Designing a minibinder against a transposase zinc-finger protein

The target is an IS204/IS1001/IS1096/IS1165 transposase zinc-finger domain-containing protein from Actinomycetota, possibly just one domain of it. The binder is a helical miniprotein of 91 residues.

Target sequence: MRATTAFNTLLGLEGVVVEDVGFADDQVKVAVRLRRKKLLCPVAGCGFTTRSRVDTRPEDSWWRSLDLGAWKTIVTARLRRLDCPCHGVLVEQVGFARHRVRCTRDFEDLVAWCASKMESR

Starting binder sequence: SLSDEELLERARRFVRRHAGAGAREVSDRELREFVARYRAIIERSGMDLEAHMDFHFRNYIRAPPEIAVRRLERFARMPPEDREFLLEAAQ

Computed backbone of the complex, before any changes:
Amino acid sequence: MRATTAFNTLLGLEGVVVEDVGFADDQVKVAVRLRRKKLLCPVAGCGFTTRSRVDTRPEDSWWRSLDLGAWKTIVTARLRRLDCPCHGVLVEQVGFARHRVRCTRDFEDLVAWCASKMESR
Amino acid sequence: SLSDEELLERARRFVRRHAGAGAREVSDRELREFVARYRAIIERSGMDLEAHMDFHFRNYIRAPPEIAVRRLERFARMPPEDREFLLEAAQ
Repeated sequence: MRATTAFNTLLGLEGVVVEDVGFADDQVKVAVRLRRKKLLCPVAGCGFTTRSRVDTRPEDSWWRSLDLGAWKTIVTARLRRLDCPCHGVLVEQVGFARHRVRCTRDFEDLVAWCASKMESR
Repeated sequence: SLSDEELLERARRFVRRHAGAGAREVSDRELREFVARYRAIIERSGMDLEAHMDFHFRNYIRAPPEIAVRRLERFARMPPEDREFLLEAAQ
């Protein structure tokens, strides 16, 4: 599968494997799975991990990531839920994005760069 | 083969043409540094310097600098077949 291999190498998102790549309109949708078996509690400072999932969500989660050429990049994954002793049932945290944010950390960094440069003009 | 100054001038025109929403601002100093790295990486990998400048420079201005350089390095290290696929898909 040439497309998945190329995107897996180029994106370099830590801890994921690209499973599928689809192009539509002005977007490339990159479906990934997490490599790690342990689920991480998304609450900042908690640090709880487990191998025992409650379930896998039926709907994809998605994140806007950095553009590739002229394409807007959307990363998708089916995330799992864990039962945190302190915080109850939650969707697992991913390494490439903040909890409940619909863009990757890399995309957030780009936005911050653009805002900072405009203010310093 | 392009001289260093010709390559830099092409890069300046690209950045001016594609300035705006979604692209970060790039100082001339930053651009000189990236152009030098771009030439070194592309030539070391045996790729044609001019053939796909738009793809690589668009990626550069639409990403944080360290990430853009890492992406270029990953691109240069992947098999030629995979590089060709990404370049064709980007068109």

The target's site is largely hydrophobic. It includes an N-terminal helix bearing A6, F7 and L10, the strand residues F23 and V28, a loop from S65 to W71 with accessible backbone groups, and a later helix bearing L110 and W113.

Every structure and outcome here comes from computation, not from an experiment. Each mutant is compared with the reference, the best design so far. Swaps are always in the binder, and target residues are marked as such.

1. Problem: F75 grazes target L10, and E81 grazes target R2. Do F75M and E81Y strengthen binding? Solution: No, predicted binding gets much weaker. M75 rests on target L10 and Y81 on target M1 and A6, while A89 leaves target F23. These contacts do not readily explain so large a drop.

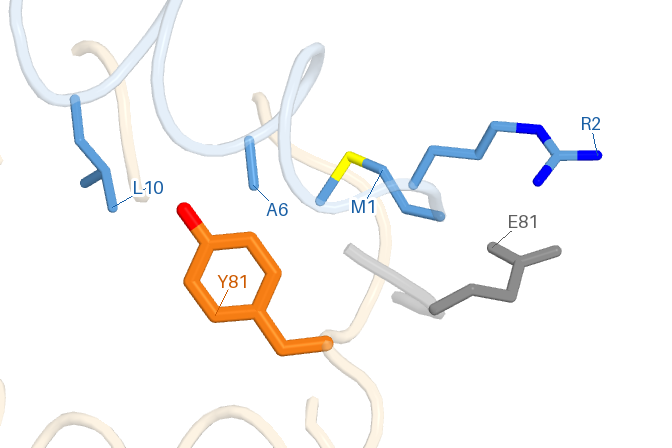
E81Y beside target M1, R2, A6 and L10, with the old side chain gray, the new one orange and target residues blue. Throughout, dashed lines are the polar contacts of just the one model drawn; a bond that most other predictions lack is treated as absent in the text.

2. Problem: R58 in helix 3 lies against target G69, while A90 in helix 5 hardly reaches target A70 and W71. Are R58F and A90F deleterious? Solution: No, they are predicted to be advantageous, and this mutant becomes the reference. F58 covers target G69 and A70. F90 nestles among target F7, L10, F23, L68 and W71, making a backbone hydrogen bond to the last. Filling this hydrophobic pocket plausibly helps, though either swap could contribute.

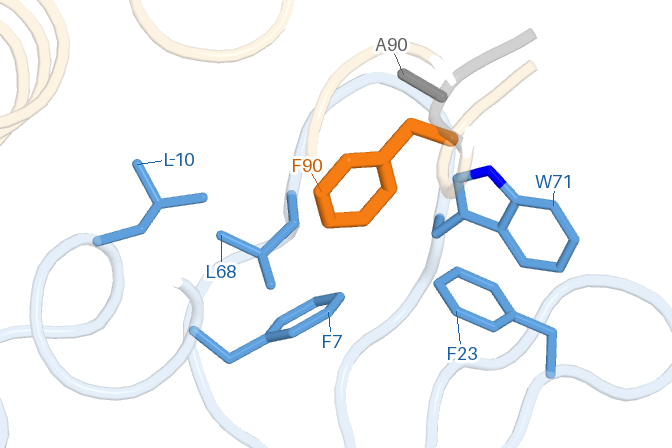
A90F with target F7, L10, F23, L68 and W71.

3. Problem: The loop residues A63 and P64 both touch target L66, and P64 also meets target D109 and L110. Would A63S and P64S make the binder better? Solution: Probably not; it looks far worse. S63 shifts to target L110 and S64 to target W113. Polar, more flexible serines may unsettle a loop that fitted a nonpolar surface.

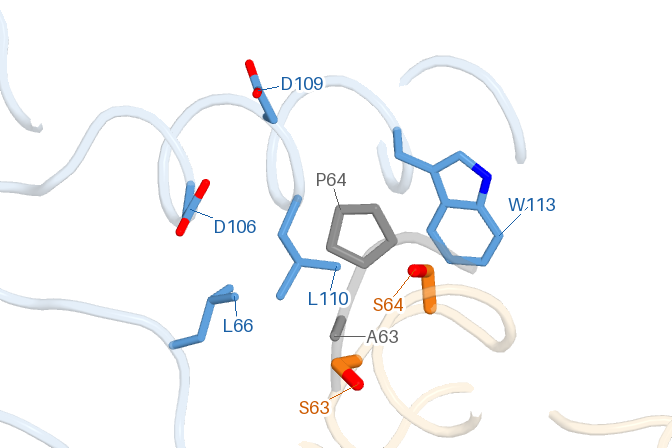
A63S and P64S with target L66, D106, D109, L110 and W113.

4. Problem: F58 covers target G69 and A70, and P64 meets target L66, D109 and L110. Would you keep or drop the mutant with F58V and P64A? Solution: Drop it; modelled binding suffers. V58 retains only target G69, and A64 only target D109. Both smaller side chains probably bury less nonpolar surface.

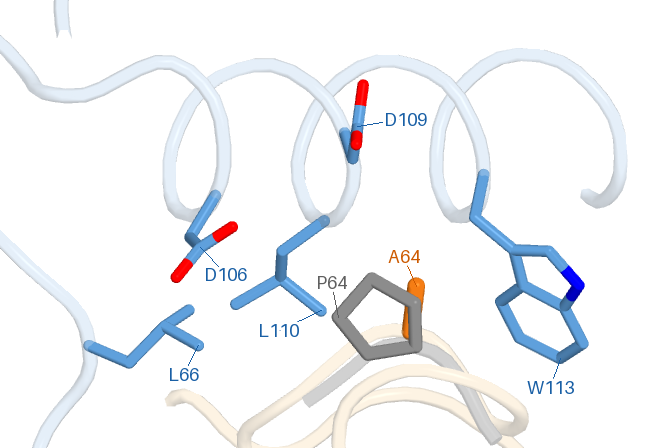
P64A with target L66, D106, D109, L110 and W113.

5. Problem: F55 in helix 3 rests on target G69, and L86 in helix 5 on target A6, F7 and L10. Should you expect F55A and L86M to leave binding intact or change it? Solution: Expect a large change for the worse. The binder can no longer be placed reliably. Losing the ring, reshaping the leucine contact, or both may be responsible.

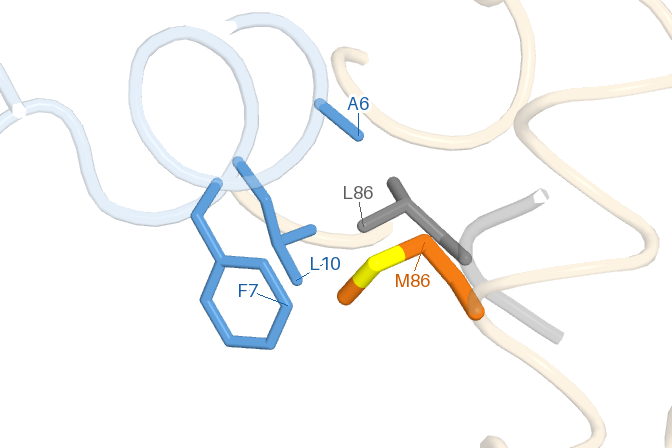
L86M with target A6, F7 and L10.

6. Problem: R71 in helix 4 hydrogen bonds to the backbone of target D67, and the loop residue M78 touches target T9 and L10. Do R71W and M78W strengthen binding? Solution: No, computed binding is far weaker. No convincing bound arrangement emerges, perhaps because rigid, bulky tryptophans cannot fit where flexible chains did.

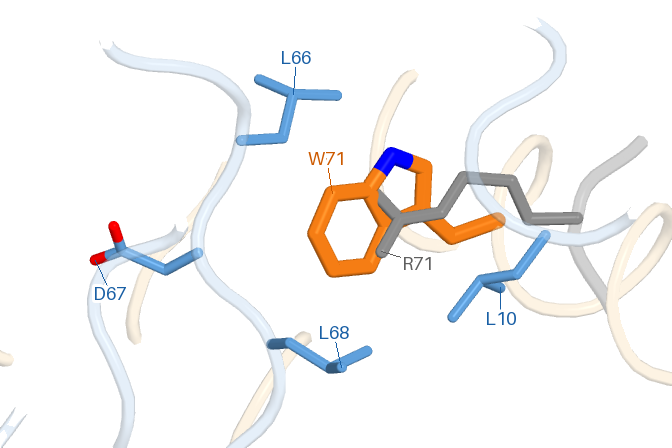
R71W with target L10, L66, D67 and L68.

7. Problem: In helix 5, D82 touches target M1 and A6, and F85 touches target A3 and F7. Are D82E and F85Y deleterious? Solution: No, they are predicted to be neutral, and the reference stands. E82 still meets target A6, and Y85 keeps both partners. Preserving the charge and the aromatic ring probably limits the disturbance.

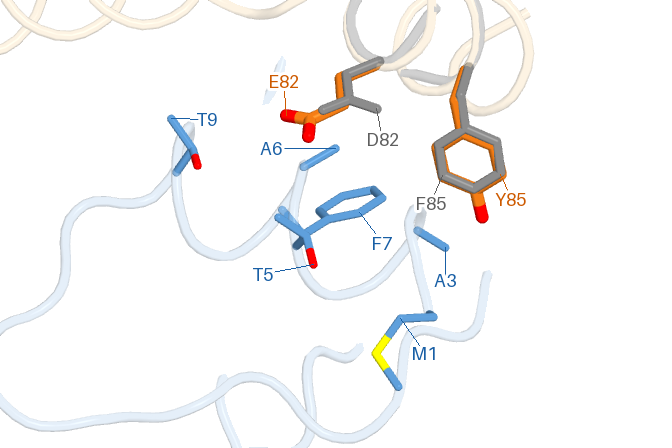
D82E and F85Y with target M1, A3, T5, A6, F7 and T9.

8. Problem: F58 covers target G69 and A70, while R74 in helix 4 hydrogen bonds to the backbone of target T9 and L10. Would F58Y and R74M make the binder better? Solution: Probably not; it looks much worse. Y58 keeps the ring's contacts, whereas M74 touches target T9 without those bonds. Methionine's side chain cannot donate hydrogen bonds, making it the likelier cause, though it is not tested alone.

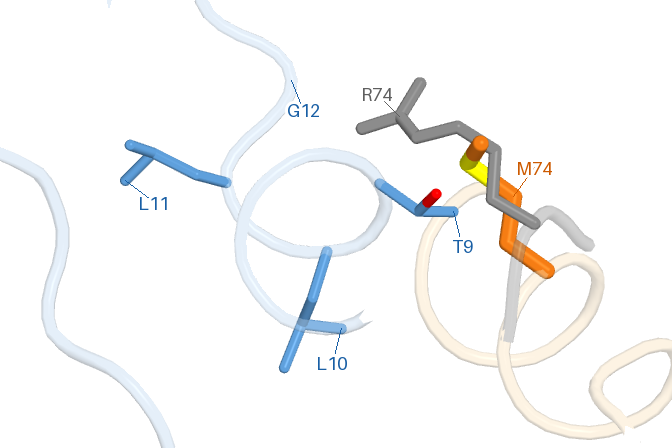
R74M with target T9, L10, L11 and G12.

9. Problem: A89 touches target F23, and F90 sits among target F7, L10, F23, L68 and W71. Would you keep or drop the mutant with A89V and F90A? Solution: Drop it; predicted binding suffers badly. V89 retains target F23 and makes a backbone hydrogen bond to target W71, which A90 only brushes. The vacated pocket suggests that the ring at position 90 matters greatly.

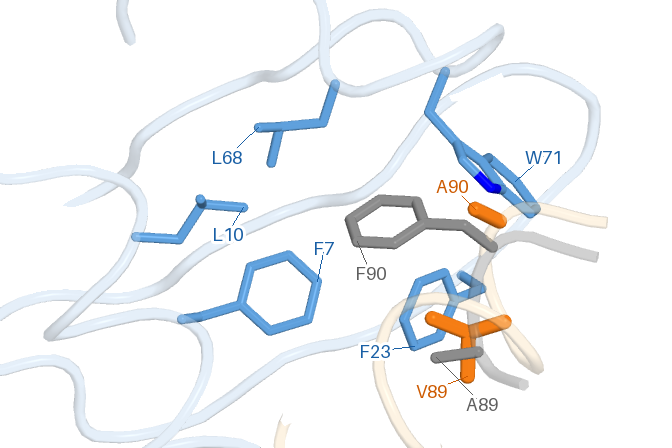
A89V and F90A with target F7, L10, F23, L68 and W71.

10. Problem: N59 in helix 3 hydrogen bonds to the backbone of target G69, while the terminal Q91 has no lasting partner. Should you expect N59V and Q91M to leave binding intact? Solution: Expect it to change, much for the worse. Neither new residue holds a target contact, and F55 and A63 lose contacts with the target's loop. The asparagine's amide may help align this region.

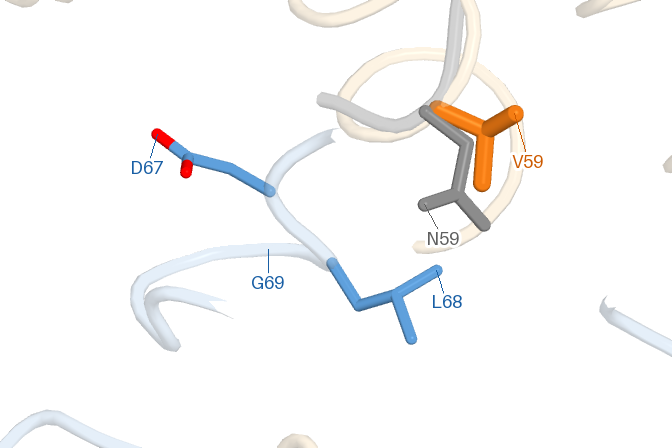
N59V with target D67, L68 and G69.

11. Problem: F55 lies against target G69, and M78 against target T9 and L10. Do F55W and M78E strengthen binding? Solution: No, it is predicted to weaken sharply, and the binder's placement becomes uncertain. Tryptophan may crowd the target's loop, and glutamate may bring an unfavorable charge beside a leucine.

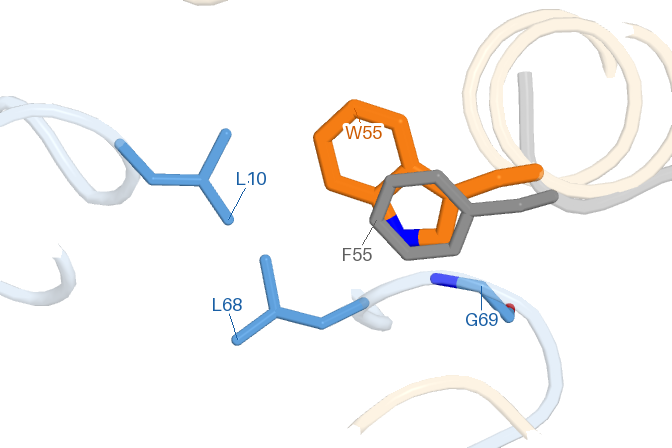
F55W overlaid on the reference's pose, with target L10, L68 and G69.

12. Problem: In helix 5, F85 touches target A3 and F7, and A89 touches target F23. Are F85I and A89G deleterious? Solution: No, they are computed to be advantageous, and this mutant becomes the reference. I85 keeps only target A3, and G89 skims target F23 and W71. Elsewhere, F55, R71 and R74 gain packing against target L68, L66 and L10 respectively, while some hydrogen bonds disappear. Smaller residues may let the binder settle differently, but the contacts give no clear explanation.

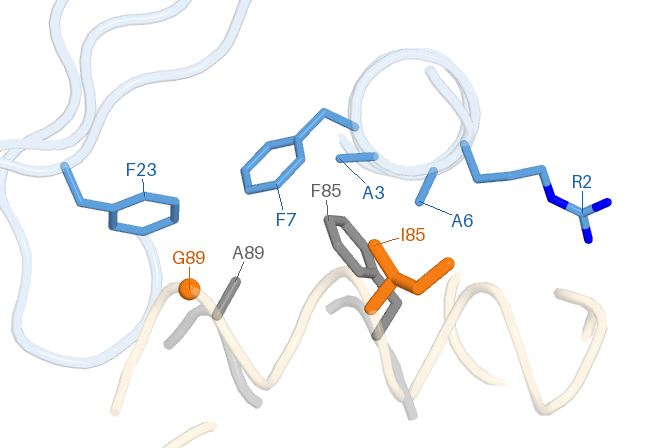
F85I and A89G with target R2, A3, A6, F7 and F23.

13. Problem: D82 now only grazes target T5 and A6, while L86 presses against target A6, F7 and L10. Would D82E and L86S make the binder better? Solution: Probably not; it looks far worse, with no dependable pose. Since D82E is tolerated in mutant 7, suspicion falls on the serine, which is small and polar for this hydrophobic patch.

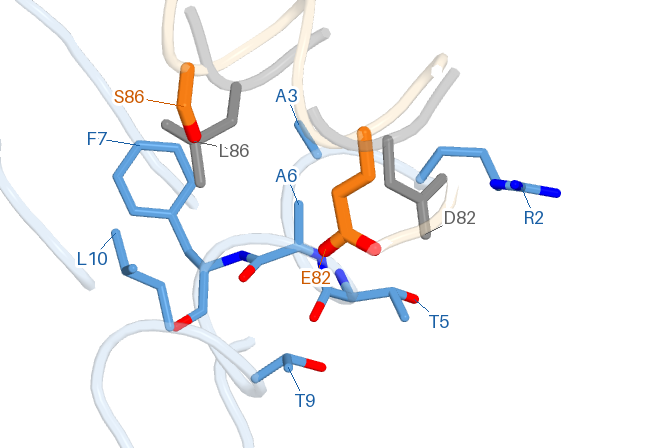
D82E and L86S overlaid on the reference's pose, with target residues including T5, A6, F7 and L10.

14. Problem: R74 now hydrogen bonds to the backbone of target L10 and L11, and L86 meets target A6, F7 and L10. Would you keep or drop the mutant with R74S and L86Y? Solution: Drop it; modelled binding suffers greatly. The complex is too uncertain to assign contacts. Serine is probably too short to replace arginine's bonds, and tyrosine may be too large for leucine's place.

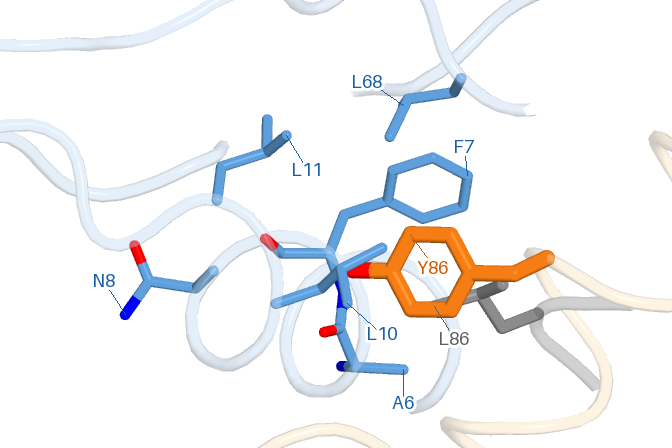
L86Y overlaid on the reference's pose, with target A6, F7, N8, L10, L11 and L68.

15. Problem: The loop residue R24 touches target L110 and W113, and R62 in helix 3 forms a salt bridge with target D67. Should you expect R24V and R62S to leave binding intact or change it? Solution: Expect it to stay about intact; the reference is unchanged. V24 meets target C114, and S62 touches target D67 without the bridge. New hydrogen bonds involving E25, R71 and R74 may compensate.

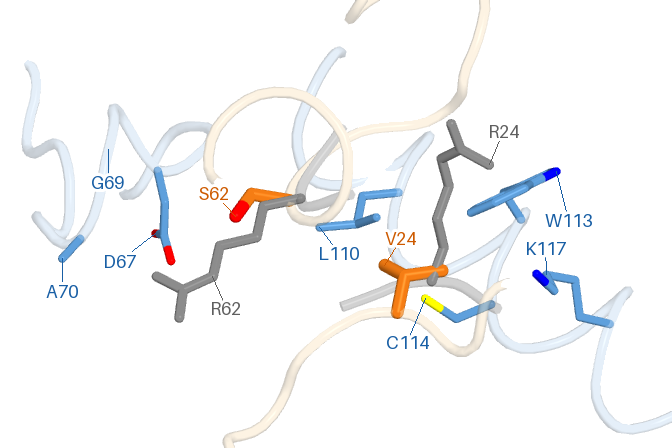
R24V and R62S with target residues including D67, L110, W113 and C114.

16. Problem: R71 now leans on target L66, and F90 contacts target F7, F23, V28, L68 and W71. Do R71H and F90I strengthen binding? Solution: No, predicted binding gets weaker. H71 makes only glancing contacts. I90 gains a backbone hydrogen bond to target W71 but misses target F7 and V28, suggesting that the pocket rewards reach as well as hydrophobicity.

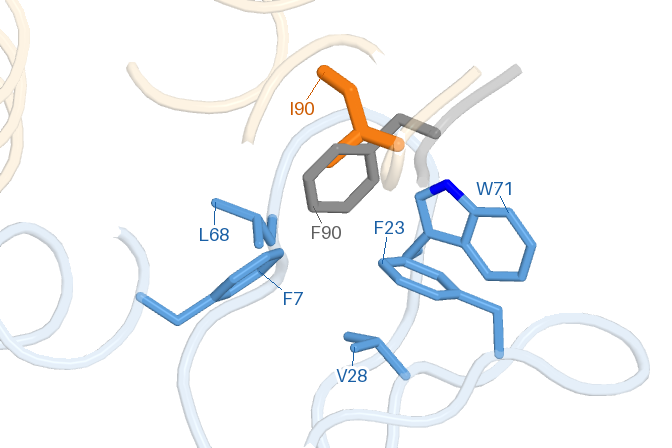
F90I with target F7, F23, V28, L68 and W71.

17. Problem: The loop residue A23 brushes target C114, and F55 covers target L68 and G69. Are A23V and F55E deleterious? Solution: Yes, strongly so in the prediction. V23 still just brushes target C114, but E55 has no stable target partner. The likelier cause is a carboxylate replacing a ring on nonpolar surface.

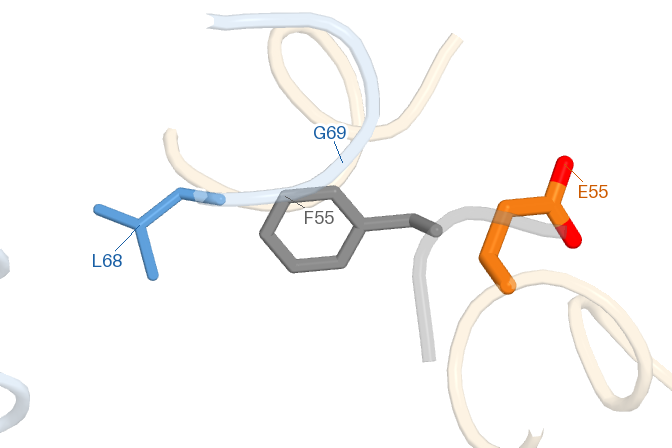
F55E with target L68 and G69.

18. Problem: In the binder's loops, E25 forms a salt bridge with target R121, and A63 touches target L66. Would E25Q and A63Q make the binder better? Solution: Probably not; it looks much worse. Q25 loses the bridge and grazes target W113. Q63 keeps its contact and adds a hydrogen bond to the backbone of target D67, but P64 leaves target D109. Lost charge pairing or a crowded loop could outweigh the new bond.

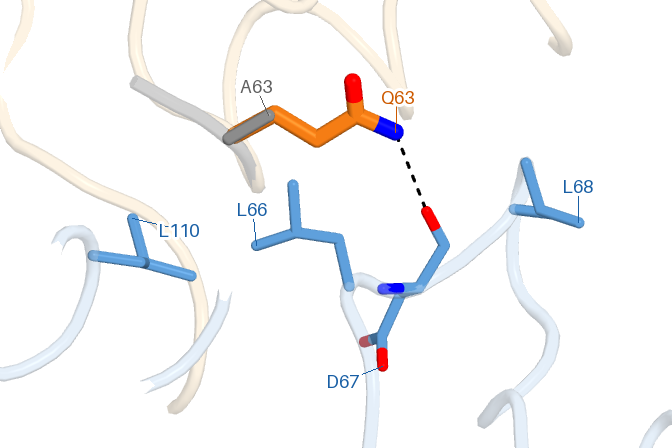
A63Q with target L66, D67, L68 and L110.

19. Problem: P65, at the start of helix 4, skims target W113, and I85 rests on target A3. Would you keep or drop the mutant with P65V and I85Q? Solution: Drop it; computed binding suffers. V65 has no lasting target contact, while Q85 touches target R2 and A3 and hydrogen bonds to the latter's backbone. Contacts alone do not explain the decline; proline's rigidity may matter.

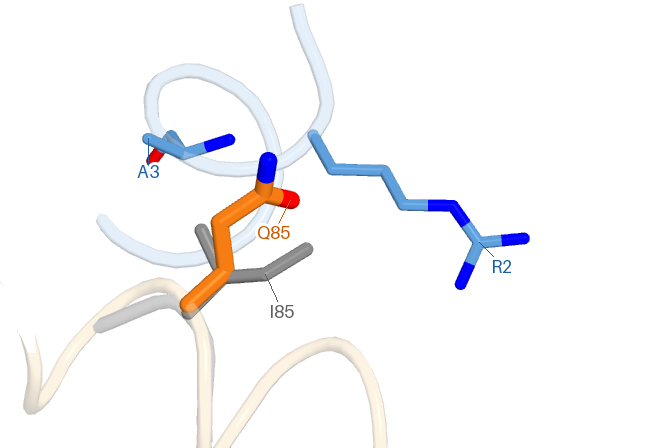
I85Q with target R2 and A3.

The best design overall is mutant 12, which carries R58F, F85I, A89G and A90F. It is predicted to bind far better than the starting design, with a confidently modelled interface.

Final binder sequence: SLSDEELLERARRFVRRHAGAGAREVSDRELREFVARYRAIIERSGMDLEAHMDFHFFNYIRAPPEIAVRRLERFARMPPEDREILLEGFQ

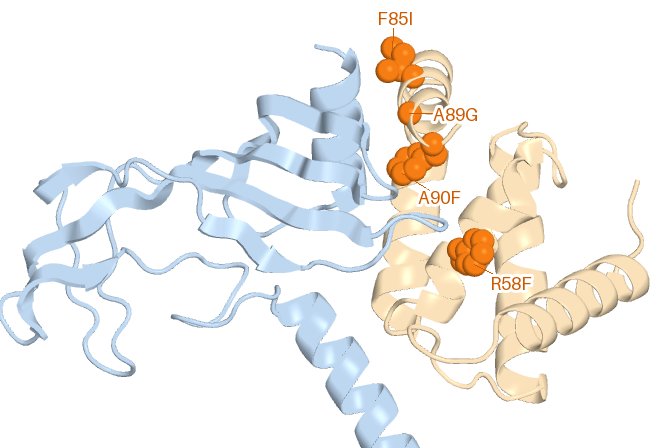
The final complex, with the target pale blue, the binder pale orange and the side chains changed by R58F, F85I, A89G and A90F as orange spheres.

The predictions favor well-fitted hydrophobic side chains on the binder: phenylalanine at 90 for the pocket around target F7, F23 and W71, leucine at 86 and methionine at 78 against the target's N-terminal helix, and phenylalanines at 55 and 58 over target L68 to A70. They also favor hydrogen bonds from N59 and R74 to the target's backbone, and a compact A63 and P64 loop beside target L66. Isoleucine at 85 and glycine at 89 do well together, while R24 and R62 appear replaceable.

The predictions disfavor shrinking the main hydrophobic anchors, making them polar or charged, enlarging them to tryptophan, or removing the hydrogen-bonding side chains at 59 and 74. Because every mutant carries two swaps, each preference for a single position remains an inference.